# A minibinder against a DUF5069 domain

Our target was a DUF5069 domain-containing protein from a Verrucomicrobiota bacterium.

Target sequence: MRSLIVEIVSFCVAIPPFRVRLAFRVHHSLRDVRQVVIFLMNKKGKDLTKEPPRSPKTRVGGYAILGRTIDKCRALLWGNIGEYHFDCPLDNMLFGFKGIKGDDFKAFVETGASDDEIARWVDRNGAPKSEEEKWAWSEETLKVNPYQDPEKRDWYVEQLQPLGLDPKTTPLFDWLETDDKVSYKKAA

Starting minibinder: MKKTAEEKALDEFIDRFVPENLKEEAKKARKEGKIKKFIKRLGKDYGYALVKKYKKLLERVKKEEKQ

In silico complex, binder last:
């Protein structure tokens, strides 16, 4: 026998428009029920007040940054983004590469889309990119190092010294990954 | 009752340079005395260019107070 959860989700998905309108007036607003359905139909995003988003090195659908952008977007929508920012310049490296807008991306994530569905949406929207172009772009983003810009160098040294990292050889994404881990380190 | 140099610089920074979507967060950090924490996170998410603008404002305000 299938679980009650599977039956409930199947029932909610199958509700005709007229029945949905009536049922929502009796119990909850349409937005309240939609939020519950999104929660039931999609994996709960990370609570970024308790654990970090995925590293910007993590690829989803062949795109670096995307996994981190998804985690921040879900946390924003769910109200648990903490001190992180969605649609920041890092996210806009990806959005700029594809010629998509952060607001359109957020609207699609809000539908409860999975990681794979989001990656396919990114593929289909904006400028078309081959798998080779996605790979090459992703490899280039992993190499970005603020130490190479004389204006940023002293600041970058200041950020990396407390972490014991060598700013000359530590790319931006490695710093962000390490800083995330340290920021959530639990007391012993 | 007088604002500190950091508070004056942050108020101008919020008005001129902080993206609209971050202004309420910046005001909250100011009220809670978490200016340094906010600026550090901003550097991670928005890069040094934005942080540099705050630092320049702070330097200017401090010079004006010393005459």
């Amino acid at each position: 026998m299938r679980s009650l959860i599977v039956e409930i989700v199947s029932f909610c998905v199958a509700i005709p428009p007229f029945r949905v309108r009536l049922a929502f007036r009796v119990h909850h607003s349409l937005r309240d029920v939609r939020q519950v359905v999104i929660f039931l139909m999609n994996k709960k995003g990370k609570d970024l007040t308790k654990e970090p988003p995925r590293s910007p090195k993590t690829r989803v659908g062949g795109y670096a940054i995307l996994g981190r952008t998804i985690d921040k977007c879900r946390a924003l929508l769910w109200g648990n983004i903490g001190e992180y920012h969605f649609d920041c310049p890092l996210d806009n490296m990806l959005f700029g590469f594809k010629g998509i807008k952060g607001d359109d991306f957020k609207a699609f994530v809000e539908t409860g889309a999975s990681d794979d569905e989001i990656a396919r949406w990114v593929d289909r929207n904006g400028a078309p990119k081959s798998e080779e172009e996605k790979w090459a772009w992703s490899e280039e983003t992993l190499k970005v190092n603020p130490y190479q810009d004389p204006e940023k160098r002293d600041w970058y040294v200041e950020q990396l010294q407390p972490l014991g990292l060598d700013p000359k050889t530590t790319p931006l994404f490695d710093w962000l990954e390490t800083d995330d881990k340290v920021s959530y380190k639990k007391a012993a | 009752m007088k604002k500190t140099a950091e508070e004056k610089a942050l108020d101008e920074f919020i008005d001129r340079f902080v993206p609209e979507n971050l202004k309420e967060e910046a005001k909250k950090a100011r009220k809670e005395g978490k200016i340094k924490k906010f600026i550090k996170r901003l550097g991670k998410d928005y890069g040094y260019a934005l942080v540099k603008k705050y630092k320049k404002l702070l330097e200017r305000v401090k010079k004006e107070e010393k005459q």

Every structure and binding effect here came from computation, and none was measured.

## Around the target's His85 and Trp155

Carrying D45Q, Y46F and K62E, the first candidate was predicted to be a much weaker binder than the starting design. Binder Asp45 had hydrogen-bonded to target His85, including its backbone, and Tyr46 had rested against the target's His85, Cys88 and Pro89. Binder Lys62 had no regular partner. The candidate could not be placed reliably; losing the carboxylate or the hydroxyl may have mattered, but we could not separate the substitutions.

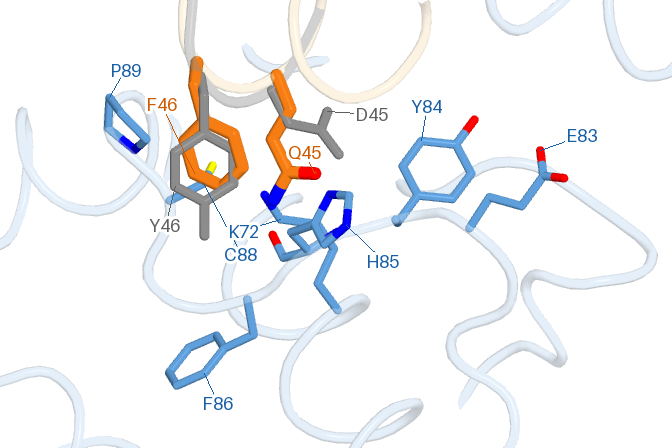
D45Q and Y46F, laid onto the earlier pose, with old side chains in gray, new ones in orange and target residues, including His85, Cys88 and Pro89, in blue. Dashes in these pictures mark polar contacts in a single prediction; the text follows the consensus of the predictions, so the two can differ.

The binder bearing E25L, G43Y and Y48D was expected to stick far worse than the current lead, still our starting design. Its Glu25 had hydrogen-bonded to target His85, Gly43 had grazed target Trp155, and Tyr48 had lain against the target's Glu151, Lys152 and Trp155. No trustworthy arrangement emerged. Removing a hydrogen bond, adding bulk and trading an aromatic ring for a small acid were all plausible causes.

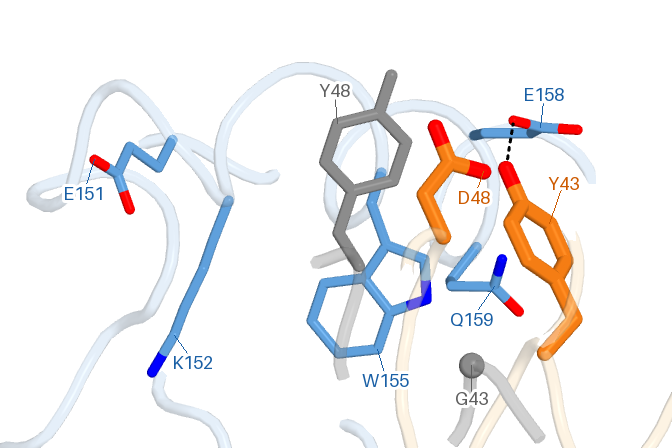
G43Y and Y48D near target Glu151, Lys152 and Trp155.

## The charged contacts of the third and fourth helices

When we introduced R41Q, what we saw in the model was tighter binding. Binder Arg41 had touched the target's Glu83, Tyr84 and His85, but it also sat near the positive charge of target Arg68. Neutral glutamine kept the Glu83 and Tyr84 contacts, probably while relieving that repulsion. Nearby, binder Lys40 gained a salt bridge to target Asp179, and Lys44 gained one to target Asp180. This candidate became the current lead.

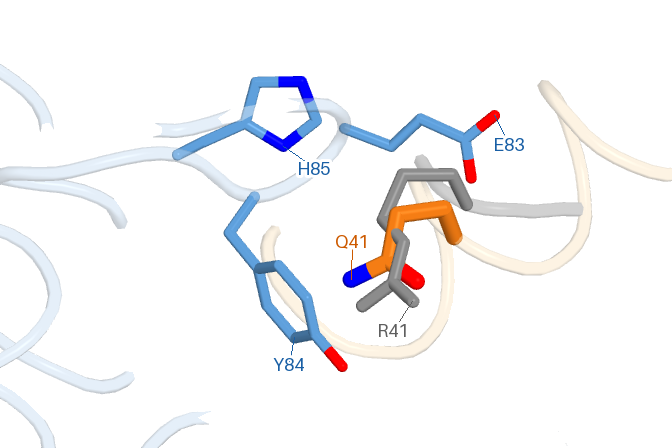
R41Q beside target Glu83, Tyr84 and His85.

Bearing the K44E substitution, the binder was predicted to bind much less strongly than the new lead. Lys44 had laid its side chain against the target's Trp175 and Leu176 and paired with Asp179 and Asp180. Glutamate left the docking uncertain, presumably because it brought a negative charge to an already acidic patch.

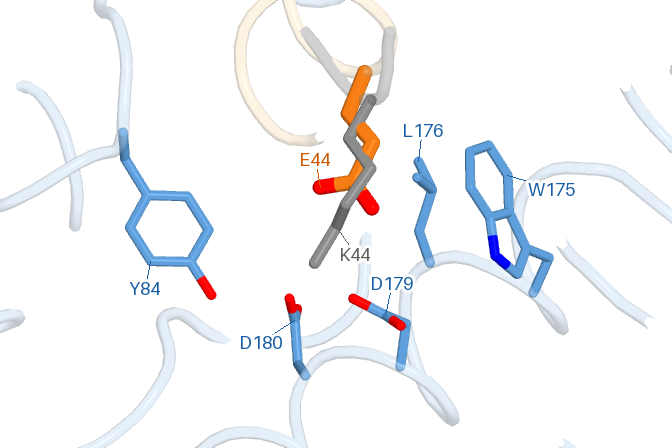
K44E, laid onto the earlier pose, with target Trp175, Leu176, Asp179 and Asp180.

With Y46T, the candidate was computed to be a far weaker binder than the current lead. The binder's tyrosine had covered target His85, Cys88 and Pro89, and with threonine no dependable complex formed. A short, branched side chain probably could not span the surface that the ring had covered.

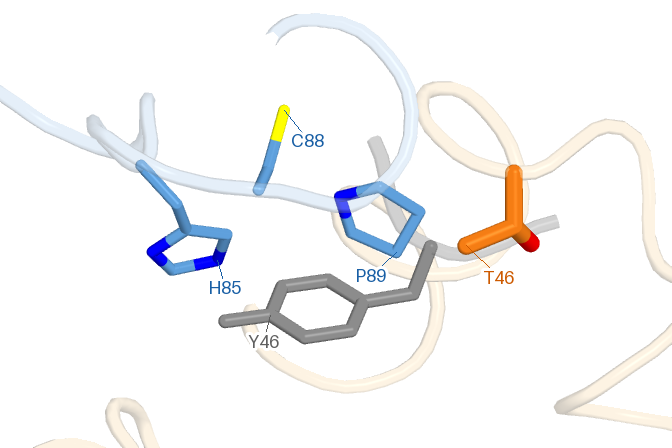
Y46T next to target His85, Cys88 and Pro89.

The binder bearing K52E was also predicted to stick much worse than the current lead. Lys52, on the fourth helix, had formed a salt bridge with target Glu151. Reversing its charge likely turned attraction into repulsion, and the model no longer settled on a binding position.

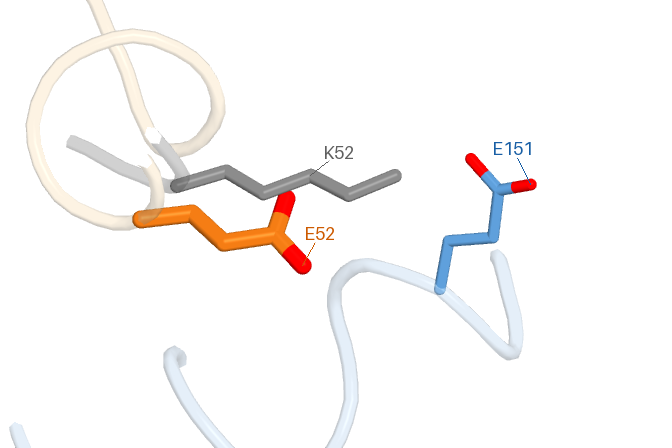
K52E and target Glu151.

When we introduced K37H, the prediction was looser binding. Binder Lys37 had leaned against target Glu83 and formed a salt bridge with it, whereas the histidine candidate had no reliable placement. Histidine is shorter and mostly uncharged at neutral pH, so it probably made a poor partner for that acid.

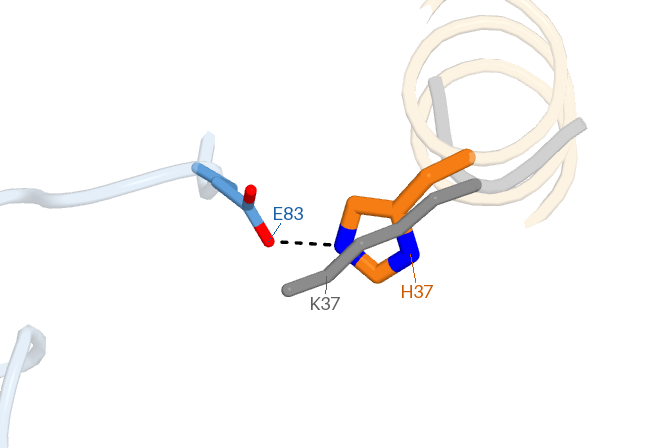
K37H and target Glu83.

Bearing E25G, K37R and K40E, the binder was expected to bind far less strongly than the current lead. These positions had supplied, in order, a hydrogen bond to target His85 and salt bridges to target Glu83 and Asp179. The new contacts could not be read with confidence. Arginine preserved a positive charge, but glycine removed a side chain and glutamate may have repelled Asp179. We could not assign the loss to any one substitution.

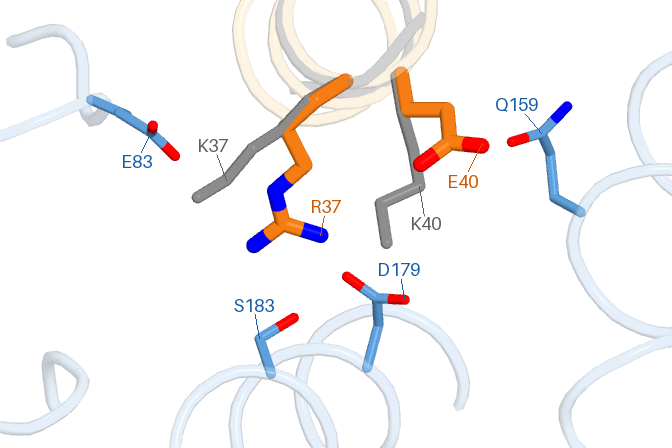
K37R and K40E, laid onto the earlier pose, with target Glu83, Asp179 and Ser183.

## Facing the target's tryptophans

Carrying G43W, the candidate was predicted to be a much weaker binder than the current lead. Binder Gly43 had only brushed the target's Trp155 and Trp175. Those rings might look like an invitation to add another, but tryptophan gave no credible complex. Perhaps there was too little room for it.

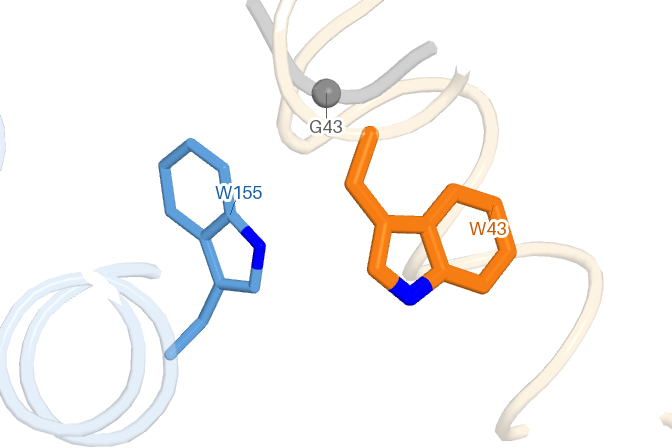
G43W near target Trp155.

The binder bearing G43F was likewise modelled as sticking far worse. A smaller ring in place of that light glycine contact still left the docking unresolved. Along with the earlier candidate containing tyrosine here, this suggested either crowding or a need for glycine's backbone flexibility where the third helix neared its end.

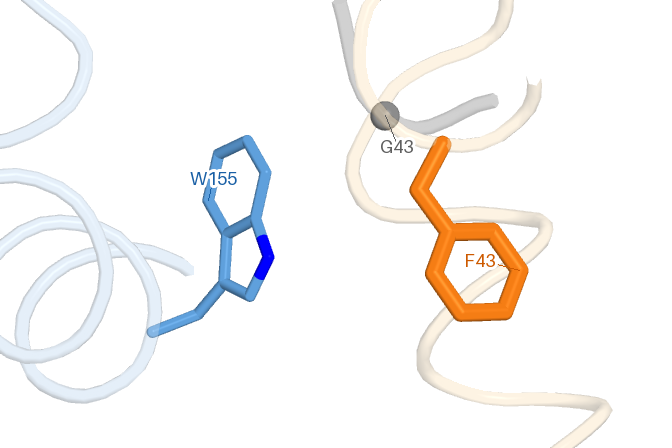
G43F near target Trp155.

When we introduced K44S, Y46V and Y48R together, we saw much looser predicted binding. Binder Lys44 had engaged the target's Asp179 and Asp180, Tyr46 the patch around Pro89, and Tyr48 the patch around Trp155. The candidate gave up a long, charged side chain and both aromatic rings, and it could not be positioned reliably. Each change might have contributed.

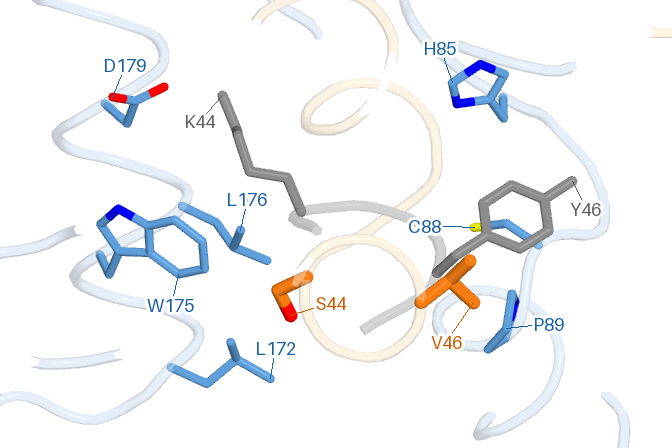
K44S and Y46V, laid onto the earlier pose, with target His85, Pro89, Trp175 and Asp179.

## The target's Glu83 loop and its neighbors

Bearing the K37E substitution, the binder was predicted to bind less strongly than the current lead. The salt bridge from Lys37 to target Glu83 disappeared, and the glutamate found no lasting partner. As with histidine, the loss of positive charge offered a likely explanation, although both losses were milder than those from reversing the charge at binder position 44 or 52.

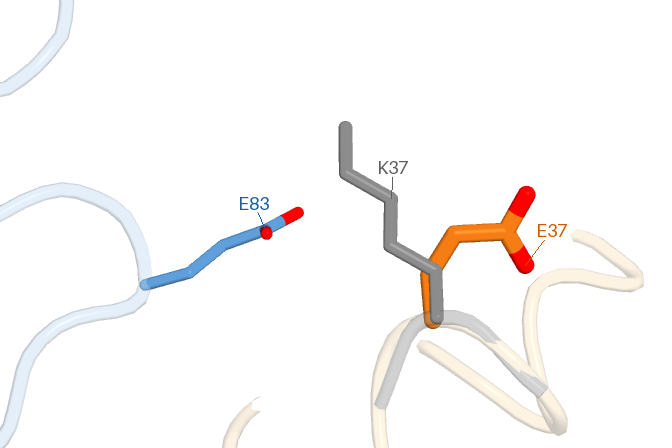
K37E and target Glu83.

Carrying D45E, the candidate was computed to be a far stronger binder than the current lead. In that lead, Asp45 had formed a salt bridge with target Lys72, hydrogen-bonded to His85 and its backbone, and touched Cys88. Glutamate kept all of this, added contact with target Tyr84, and gained a backbone-to-backbone hydrogen bond with target Leu90. The extra methylene may have let the carboxylate reach its partners while the main chain settled into a better position. We carried D45E forward alongside R41Q.

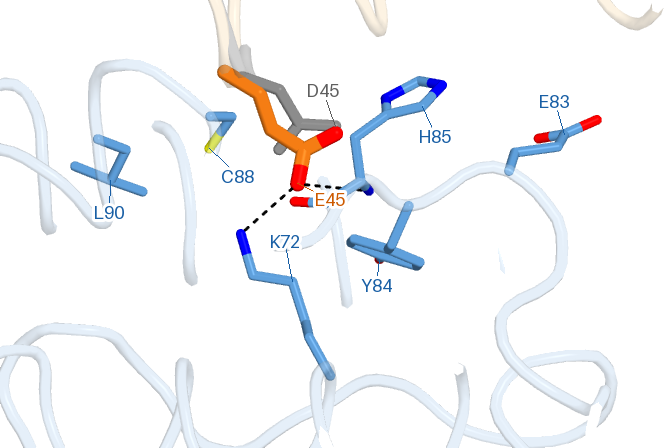
D45E among target Lys72, Tyr84, His85, Cys88 and Leu90.

The binder bearing E45R was expected to stick much worse than this new lead. In place of the network around Glu45, we got no dependable binding arrangement. Arginine would bring a bulky positive group toward target Lys72, and its side chain donates hydrogen bonds where a carboxylate accepts them, so both charge and shape were probably unsuitable.

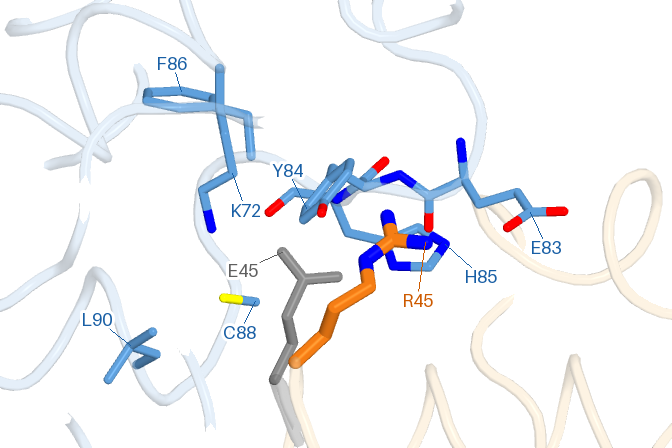
E45R, laid onto the earlier pose, with target Lys72, Tyr84, His85 and Leu90.

## The acidic patches at Asp179 and Glu151

When we introduced K44R, the model showed far looser binding. Like lysine, arginine paired with target Asp179 and Asp180, touched Trp175 and Leu176, and lay near Arg68. However, it no longer fitted snugly against Asp179, and binder Glu45 lost its backbone hydrogen bond to target Leu90. The broader side chain may have nudged the binder out of position, though these small differences did not fully explain so large a drop.

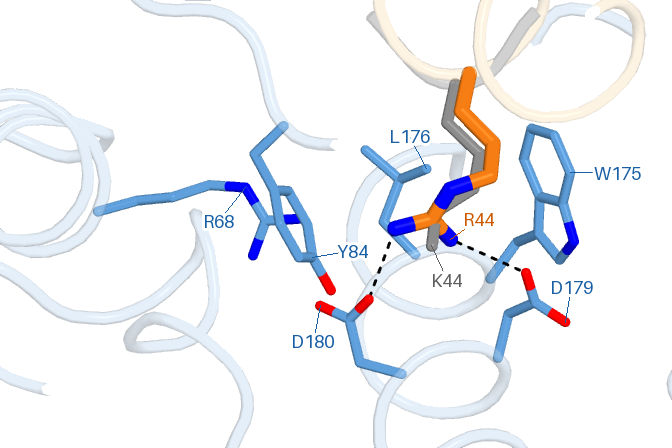
K44R with target Arg68, Trp175, Leu176, Asp179 and Asp180.

Bearing I35V, A49E and V61Y, the binder was predicted to bind more strongly than the current lead, and we kept all three substitutions. None of these binder positions had made steady contact before, and Val35 and Tyr61 still made none. Glu49 came near target Glu151, a pairing of like charges that would ordinarily be unfavorable. The contacts did not explain the gain, and no single substitution could take the credit.

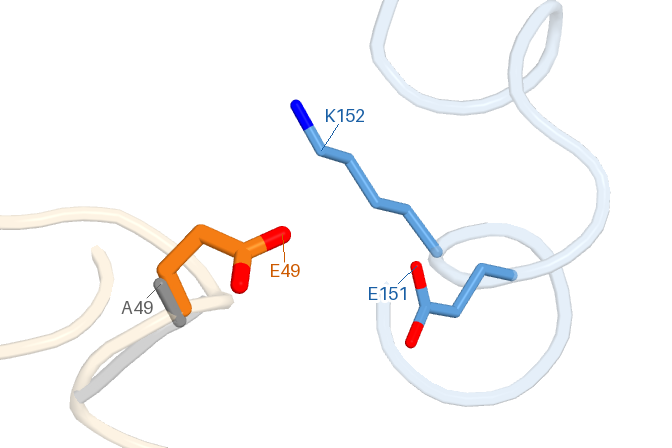
A49E near target Glu151 and Lys152.

## What this target wants

That last candidate was the best overall. It carried I35V, R41Q, D45E, A49E and V61Y, had a confidently modelled interface, and was predicted to bind far better than the starting design.

Final sequence: MKKTAEEKALDEFIDRFVPENLKEEAKKARKEGKVKKFIKQLGKEYGYELVKKYKKLLERYKKEEKQ

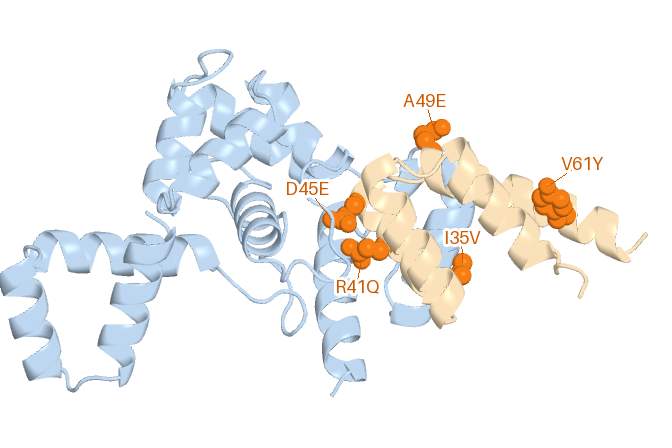
The final complex, with the target in pale blue, the binder in pale orange and side chains that differed from the start as orange spheres.

The predictions favored an interface centered on the binder's third helix. Position 45 did best with glutamate, which joined the target's Lys72, His85 and Leu90. Position 41 did better with neutral glutamine than with arginine near target Arg68. Position 44 favored lysine in particular, lying against target Trp175 and Leu176 and pairing with Asp179 and Asp180.

Around that center, the predictions favored lysines facing the target's acids: binder Lys37 with Glu83, and Lys52 with Glu151. Binder Lys40 and Lys55 paired similarly with Asp179 and Glu158, though neither was tested alone. Tyr46 covered the target's His85, Cys88 and Pro89. Tyr48 lay against target Trp155, and Leu22 and Glu25 met target His85, but their individual importance remained untested.

The predictions argued against reversing the charge at binder positions 37, 44, 45 or 52, placing an aromatic ring at Gly43, or shrinking Tyr46 to threonine. They also warned against treating similar side chains as interchangeable: lysine to arginine at position 44 brought a large predicted loss, while aspartate to glutamate at position 45 brought a large predicted gain.